Target: MNKEEWYMKLGNSLFQARRKSGLSQEAVAEKLGVSRQTVSKWETDETVPDICQSKKMAVFYNMTLDDLIDFDLEQNKIQEIIEKRMNLWKKN

Starting nanobody: QVQLVESGGGLVQPRGSLRLSCAASGFTSSIHYVSWYRQAPGKEREMVSTINVRKGIKNYSDSVKGRFTISRDNAKNTVYLHMNSLKPEDTAVYYCNANTDDEEPWGQGTQVTVSS

Here is the predicted structure of the unmutated complex.
């Protein structure tokens, strides 16, 4: 998995996990001692949270760190594989 | 400021289809995600689908996967929810919500009723 693909999925995973938890960006920021804009930049892949911040978010969202990071990664990989196989079949 | 207006709700028979629209106005360049939520009578509001408007990454709740599709028309600043194979359980007020640089505003909602 290349670097760009990894970053695309992390921000979306963080956003989806927060939304499932029902917490606002302001609430998460307050719990972490960062600005709301810091949380927003993580969720849009402008910056990456450190491992301690990521673990705290996983706790806030009631999930493991692996689940938080992979919240959307596995789904996107499967979809890309299906699309590539579909395109190969269409060429034939 | 970003304003959202939903439309496209109505009465439909089971296994029918509807397309909902969420039209955005104001500082639309600040929008990162647009989400559809729904709220049935006596229930809490729940997430239905989300799109990352810049990257096109789409997510769906388990209850709608395979039946609903979210999409965006950049030129119209509009996000659509294409609802197929509708069930009475899909009856709810559907709301769109945006994540922006400054706020997460809500639309007013549009009623979808699937007759039994």
């Amino acid at each position: 998995m290349n670097k760009e693909e990894w970053y695309m999925k992390l921000g979306n995973s963080l956003f989806q996990a927060r939304r499932k938890s029902g917490l606002s960006q302001e609430a998460v920021a307050e719990k972490l001692g960062v600005s709301r804009q810091t949380v927003s930049k993580w969720e849009t892949d402008e910056t990456v949270p450190d491992i301690c911040q990521s673990k705290k978010m996983a706790v806030f969202y009631n999930m493991t760190l692996d689940d938080l990071i992979d919240f959307d990664l596995e789904q996107n990989k499967i979809q890309e594989i299906i699309e590539k196989r579909m395109n190969l079949w269409k060429k034939n | 400021q970003v304003q959202l207006v939903e439309s496209g709700g109505g009465l439909v028979q089971p296994r029918g289809s509807l397309r909902l629209s969420c039209a955005a106005s104001g500082f639309t360049s600040s929008i990162h995600y647009v989400s559809w939520y729904r709220q049935a009578p006596g229930k809490e509001r729940e997430m239905v689908s989300t799109i990352n408007v810049r990257k096109g990454i789409k997510n769906y709740s388990d209850s709608v996967k395979g039946r609903f599709t979210i999409s965006r028309d950049n030129a119209k600043n509009t996000v659509y929810l294409h609802m197929n194979s509708l069930k009475p359980e899909d009856t709810a007020v559907y709301y769109c919500n945006a994540n922006t640089d400054d706020e997460e505003p809500w639309g007013q909602g549009t009623q979808v009723t699937v007759s039994s």

The target is a DNA-binding helix-turn-helix protein from the Terrabacteria group, possibly just one domain of it. The site was mostly helical, taking in the target's M8 to R19, Q25, E26 and R36 to T44, plus D45 in a loop. The nanobody's CDR1 lay against the target's N12, F15, E43 and T44, CDR2 covered M8, N12, F15, Q16 and D45, and CDR3 reached F15, R18, Q25 and R36. Framework residue Y37 hydrogen-bonded to the target's R19.

All structures and binding effects here were computed, and none was measured. Numbering runs sequentially along each chain, without an antibody scheme. Every edit was made in the binder, and each mutant was compared with the parent, meaning the best design up to that point.

Summary for D102P: a predicted setback. This CDR3 aspartate had only grazed the target's R36, yet the mutant could not be placed reliably on the target. Proline restricts the backbone, so it may have disturbed neighbouring binder residue D101, which made a backbone hydrogen bond with R36.

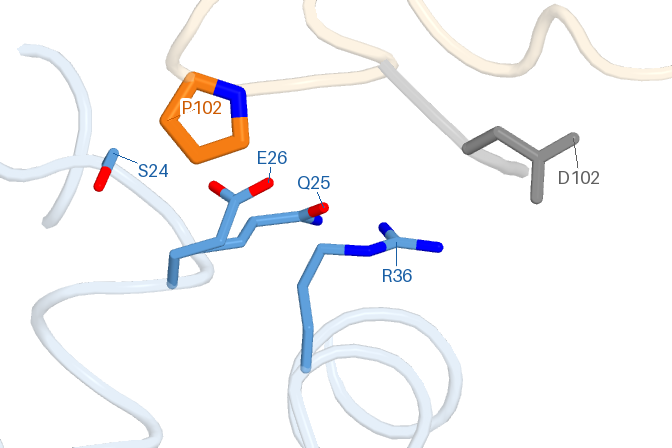
D102P laid onto the parent's pose near the target's Q25, E26 and R36, with the old side chain gray, the new one orange and target residues blue. Each close-up shows one of several predicted models, with close polar atoms joined by dashes; only those that persist from model to model count as bonds in the text.

For V53I, the direction of predicted binding was upward, and this mutant became the parent. Neither valine nor isoleucine at this CDR2 position kept up any contact with the target. The extra carbon might have helped support the loop, but the contacts did not explain the gain.

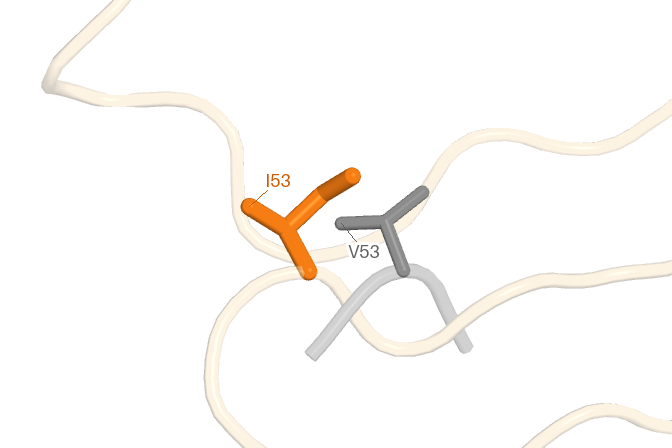
V53I, with no target residue close enough to draw.

R54Y rendered the binder less potent in the prediction. The edit swapped a flexible, positive CDR2 side chain for an aromatic ring. Neither engaged the target consistently in this comparison, so the cause was unclear, and arginine stayed.

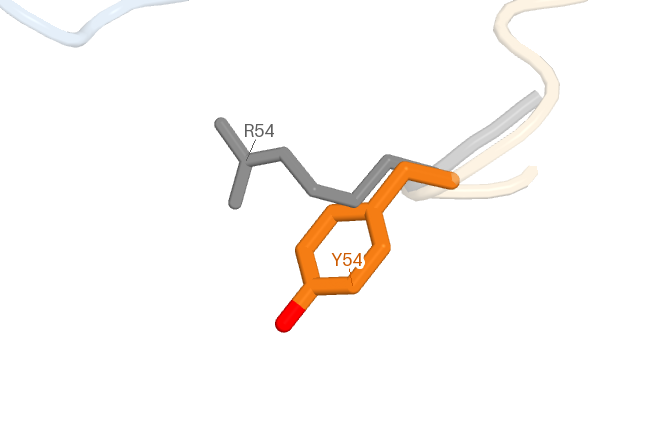
R54Y with the old binder laid onto the new pose and no target residue within drawing range.

Summary for I57N, N59R, N97Y and E104K together: a large predicted setback, with no dependable model of the complex. In CDR2, I57 had rested against the target's N12, while N59 had hydrogen-bonded to N12, Q16 and D72. In CDR3, N97 had hydrogen-bonded to the target's R19, and E104 had formed salt bridges with R18 and R19. A lysine facing those arginines would be expected to repel them, though the blame could not be assigned to one edit.

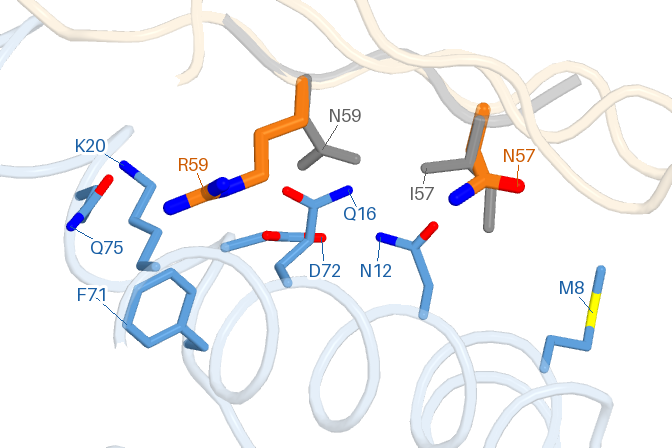
N59R and I57N laid onto the parent's pose, near the target's N12, Q16 and D72.

With Y33L, predicted binding went steeply downward. The CDR1 tyrosine had lain against the target's N12 and F15 and hydrogen-bonded to the backbone of G11, N12 and E43. The leucine mutant had no well-defined placement. Leucine is hydrophobic but lacks both the flat ring and the hydroxyl, which probably let tyrosine tie two target helices to the binder at once.

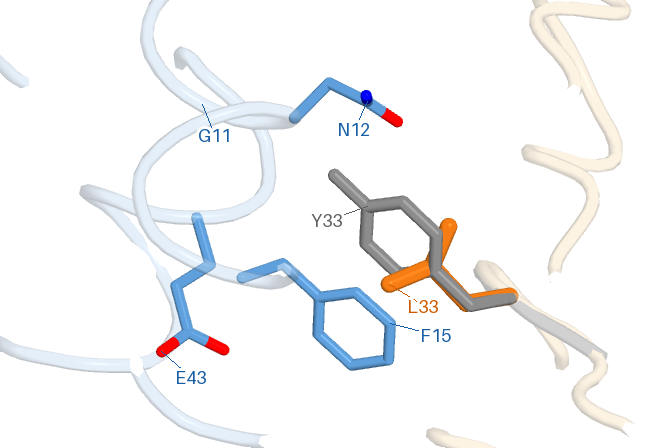
Y33L laid onto the parent's pose beside the target's G11, N12, F15 and E43.

E103D made the binder more potent in the prediction and was carried forward. It shortened a CDR3 side chain by one carbon while keeping the negative charge. Neither residue had a lasting target contact, so any effect was presumably indirect.

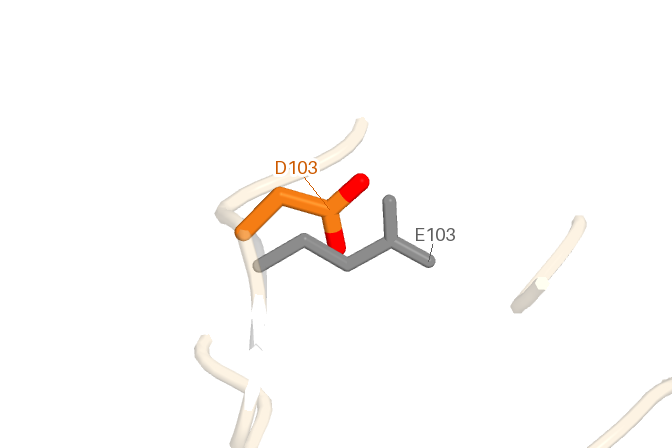
E103D, with no target residue near enough to show.

Summary for Y33E, K55Y, D101W and D102R: a severe predicted setback, leaving the binding mode unresolved. Besides removing the Y33 ring, this set replaced CDR2's K55, which had formed a salt bridge with the target's D45 and a hydrogen bond to the M8 backbone. It also put a bulky residue and a positive one where two CDR3 aspartates had met the target's R36. Any of these could have contributed.

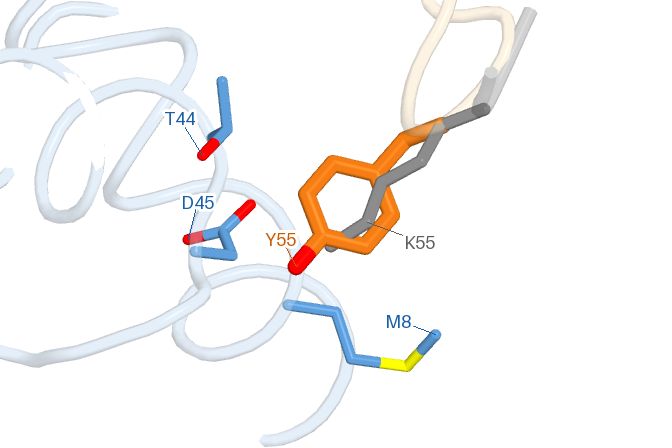
K55Y laid onto the parent's pose near the target's M8, T44 and D45.

For N99A, predicted binding moved downward. Alanine still touched the target's F15, as the CDR3 asparagine had. New contacts even appeared, between binder Y33 and target E43 and between binder E104 and target Q25. The asparagine's larger, polar side chain may have fitted better, since it hydrogen-bonded to Q25 in the starting design, although that bond was not evident in this parent.

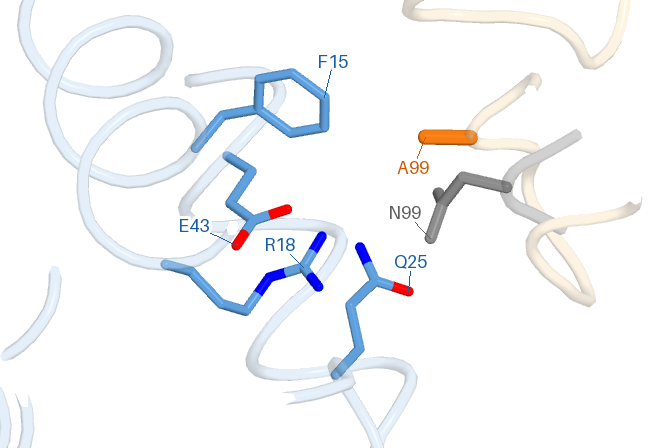
N99A among the target's F15, R18, Q25 and E43.

H32N, N52Q, R54K and D102T together left the binder more potent in the prediction, and all four passed into the new parent. In CDR1, N32 kept the histidine's contact with the target's T44. In CDR2, Q52 brushed the target's E43, T44 and D45 instead of N12, while K54 gave up a hydrogen bond to the T44 backbone that arginine had made in the outgoing parent.

In CDR3, T102 lightly touched the target's E26 as well as R36, and the binder's unedited T50 gained a hydrogen bond to the target's Q16. Small adjustments around the rim may have seated the binder better, but no single edit could be credited.

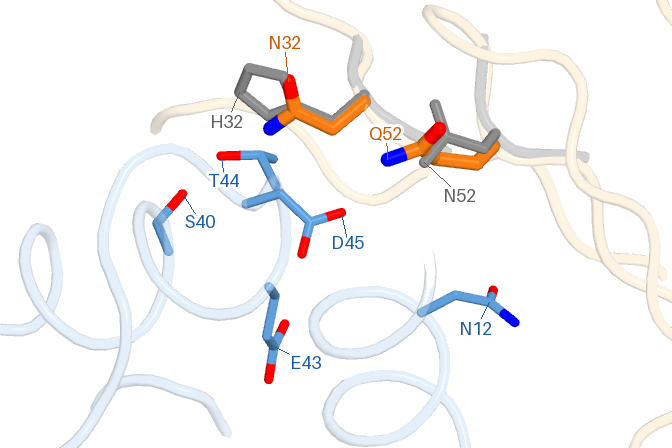
H32N and N52Q near the target's N12, E43, T44 and D45.

Summary for E104W: a large predicted setback. The glutamate had paired with the target's R18 and R19, and with tryptophan there the complex could no longer be modelled with confidence. This lone edit suggested that the arginines favor a negative partner, although the bulk of the ring may also have hurt.

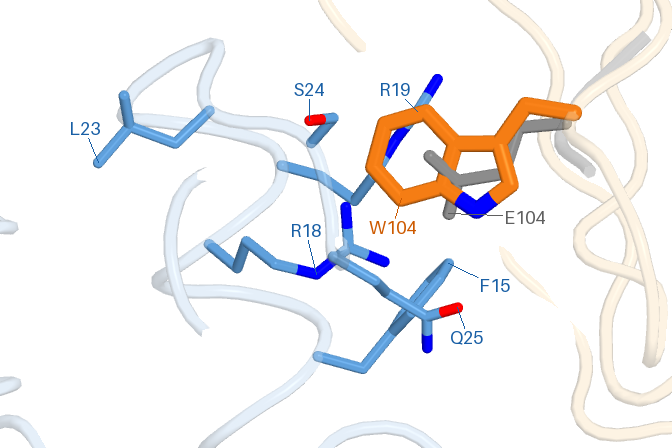
E104W laid onto the parent's pose beside the target's F15, R18, R19 and Q25.

With N32H, K58P, N99A and D101A combined, predicted binding fell sharply and the binder's placement became uncertain. In the parent, N32 had contacted the target's T44, N99 had met F15 and hydrogen-bonded to Q25, and D101 had made its backbone bond with R36. K58 had no regular target contact, but proline could have distorted that stretch of CDR2. N99A had already been unfavorable alone, though the individual shares here remained unknown.

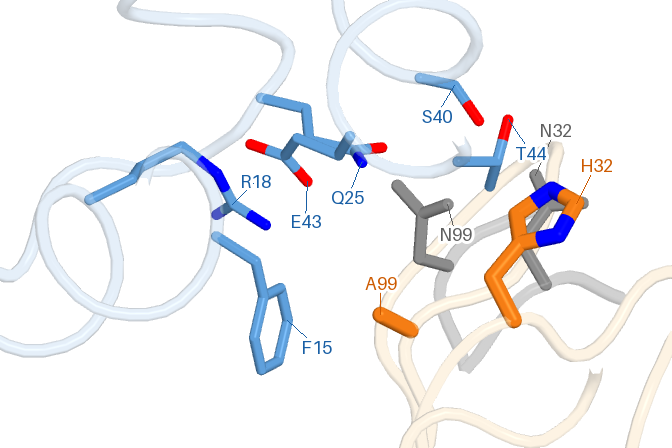
N99A and N32H with the target's F15, Q25, E43 and T44.

T102Q rendered the binder neither more nor less potent in the prediction, so threonine stayed. Both residues only skimmed the target's E26 and R36. This edge of CDR3 seemed to accept either neutral polar side chain, in contrast to the earlier proline.

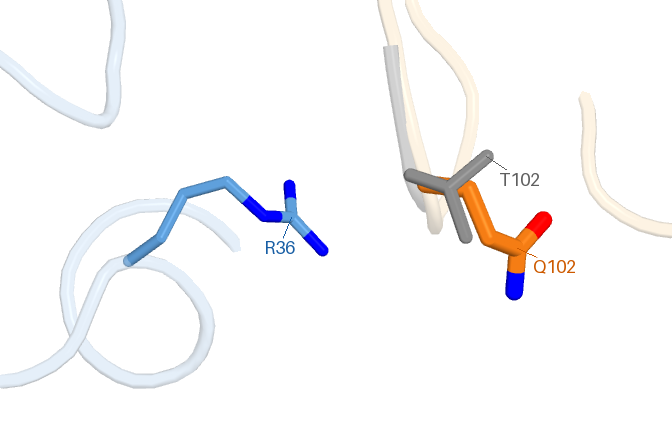
T102Q beside the target's R36.

Summary for N59H: a predicted setback. Histidine stayed against the target's Q16 and hydrogen-bonded to D72 and Q75, but it lost the asparagine's bonds to N12 and Q16. The bond from binder T50 to Q16 also disappeared. A compact amide can both donate and accept hydrogen bonds, and its links to the N12 and Q16 helix appeared to be worth more than the replacements.

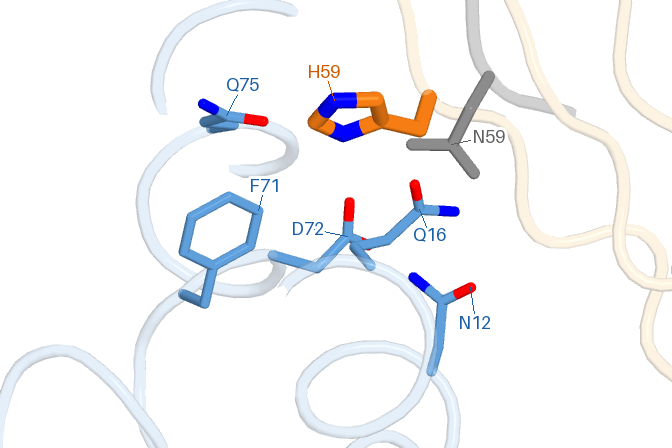
N59H among the target's N12, Q16, D72 and Q75.

For Y33V, Q52H, I57N and D101Y together, the predicted direction was strongly downward, and no convincing complex emerged. Valine could not supply the tyrosine's hydrogen bonds to the target backbone, a likely factor given Y33L. However, this mutant also changed the residues by the target's N12 (binder I57), R36 (binder D101) and E43 to D45 (binder Q52), so the effects were inseparable.

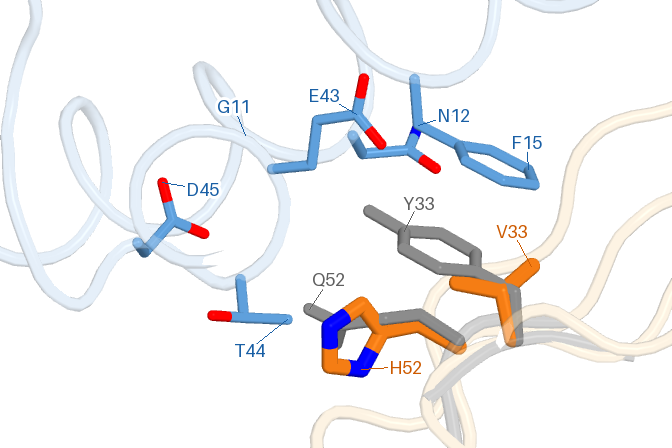
Y33V and Q52H laid onto the parent's pose near the target's N12, F15, E43 and T44.

I57Y left the binder less potent in the prediction. Isoleucine had contacted only the target's N12, whereas tyrosine spread across M8, K9 and N12 and hydrogen-bonded to the M8 backbone. Binder T100 also gained a backbone hydrogen bond with the target's R36. As with N59H, though, T50 lost its bond to the target's Q16. The larger ring may have shifted CDR2 from a better position despite the added contacts.

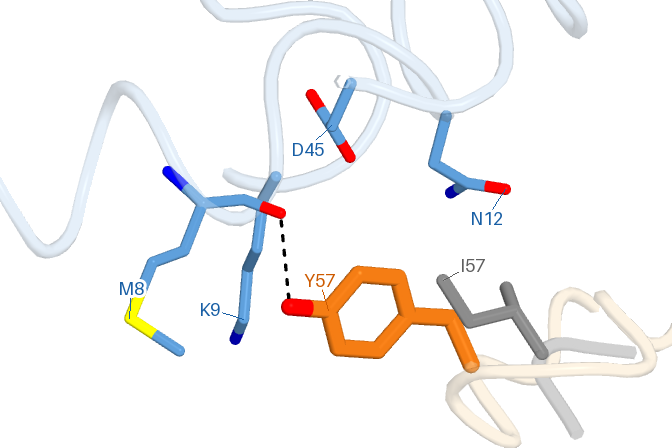
I57Y beside the target's M8, K9, N12 and D45.

Summary for S35W: a major predicted setback. The small serine at the end of CDR1 had made only glancing contact with the target's F15, and the mutant found no trustworthy fit. Most likely there was no room for tryptophan between the surfaces, so a light contact did not imply space to fill.

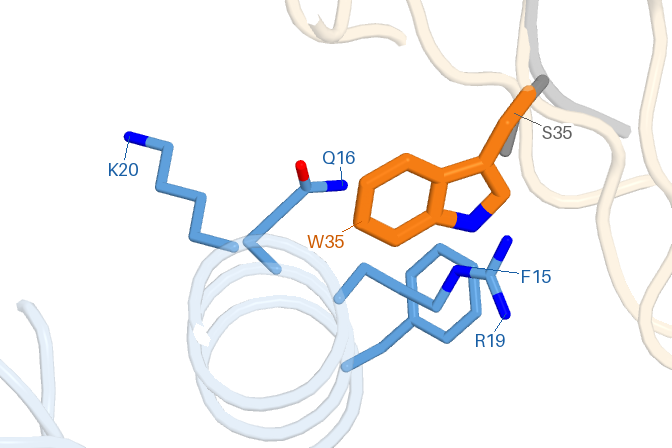
S35W laid onto the parent's pose near the target's F15, Q16, R19 and K20.

With Y33L, I57T, N59Q and T100W, predicted binding dropped far below the parent's, and the orientation was undetermined. Y33L had produced a similar result alone and may have been sufficient. The other edits shrank I57 beside the target's N12, lengthened the amide that had bonded to N12 and Q16, and added bulk in CDR3 where T100 had grazed the target's Q25 and R36.

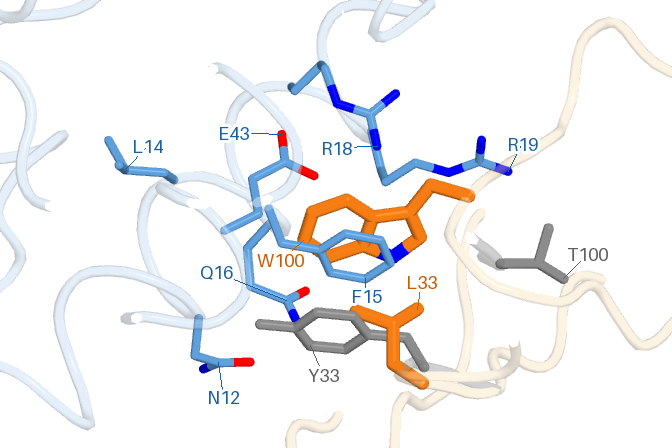
T100W and Y33L laid onto the parent's pose near the target's N12, F15, R18 and E43.

S35T, I57L, D101V and E104R made the binder much less potent in the prediction, with no reliable docking arrangement. The first two were modest changes beside the target's F15 and N12, and D101V removed an acidic residue next to its R36. E104R put a positive charge where glutamate had paired with the target's R18 and R19. That reversal was the obvious suspect, but it was not tested alone.

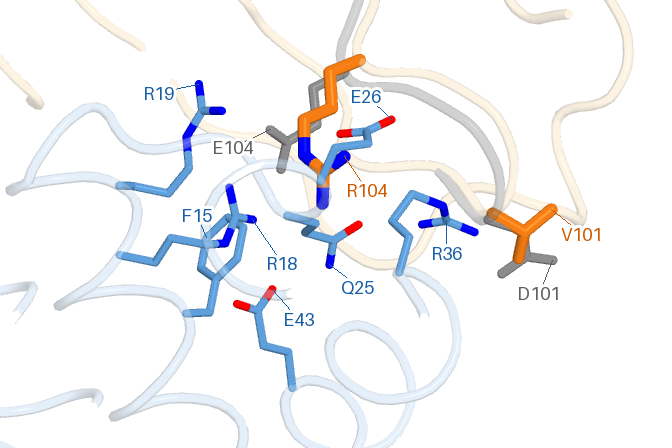
E104R and D101V laid onto the parent's pose near the target's R18, R19, Q25 and R36.

The best design overall carried V53I, E103D, H32N, N52Q, R54K and D102T. Its predicted binding was far better than the starting nanobody's, and its interface was modelled with confidence.

Final sequence: QVQLVESGGGLVQPRGSLRLSCAASGFTSSINYVSWYRQAPGKEREMVSTIQIKKGIKNYSDSVKGRFTISRDNAKNTVYLHMNSLKPEDTAVYYCNANTDTDEPWGQGTQVTVSS

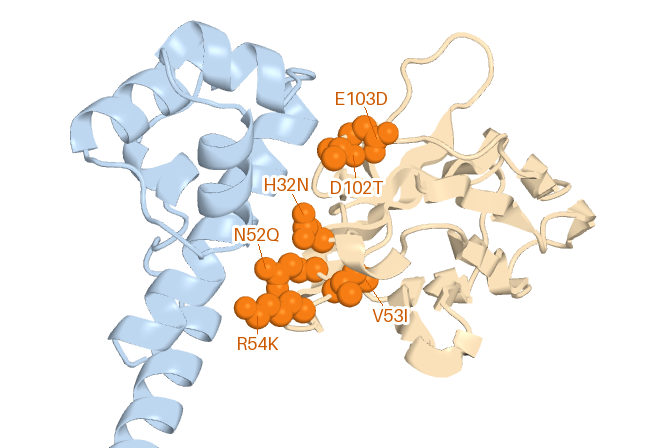
The whole final complex, with the target pale blue, the binder pale orange and side chains that differ from the start as orange spheres.

For this target, the predictions favored a tyrosine at binder position 33, covering the target's N12 and F15 and bonding to the backbone of G11, N12 and E43. They also favored glutamate at 104, facing the target's R18 and R19, and a small residue at 35, near F15. The binder's asparagines did better than the alternatives tried at 59, bonding to the target's N12 and Q16, and at 99, beside F15 and Q25. Isoleucine was preferred to tyrosine at 57.

The final model also paired binder K55 with target D45, binder Y37 and N97 with target R19, binder T50 with target F15 and Q16, binder N32 with target T44, and binder D101 with target R36. None of these positions was tested by a lone edit.

The predictions argued against losing the tyrosine at 33 or the acid at 104, crowding positions 35, 57 or 59, and placing proline at 102. The computed gains came from mostly conservative edits at or beyond the rim, with the central contacts left in place.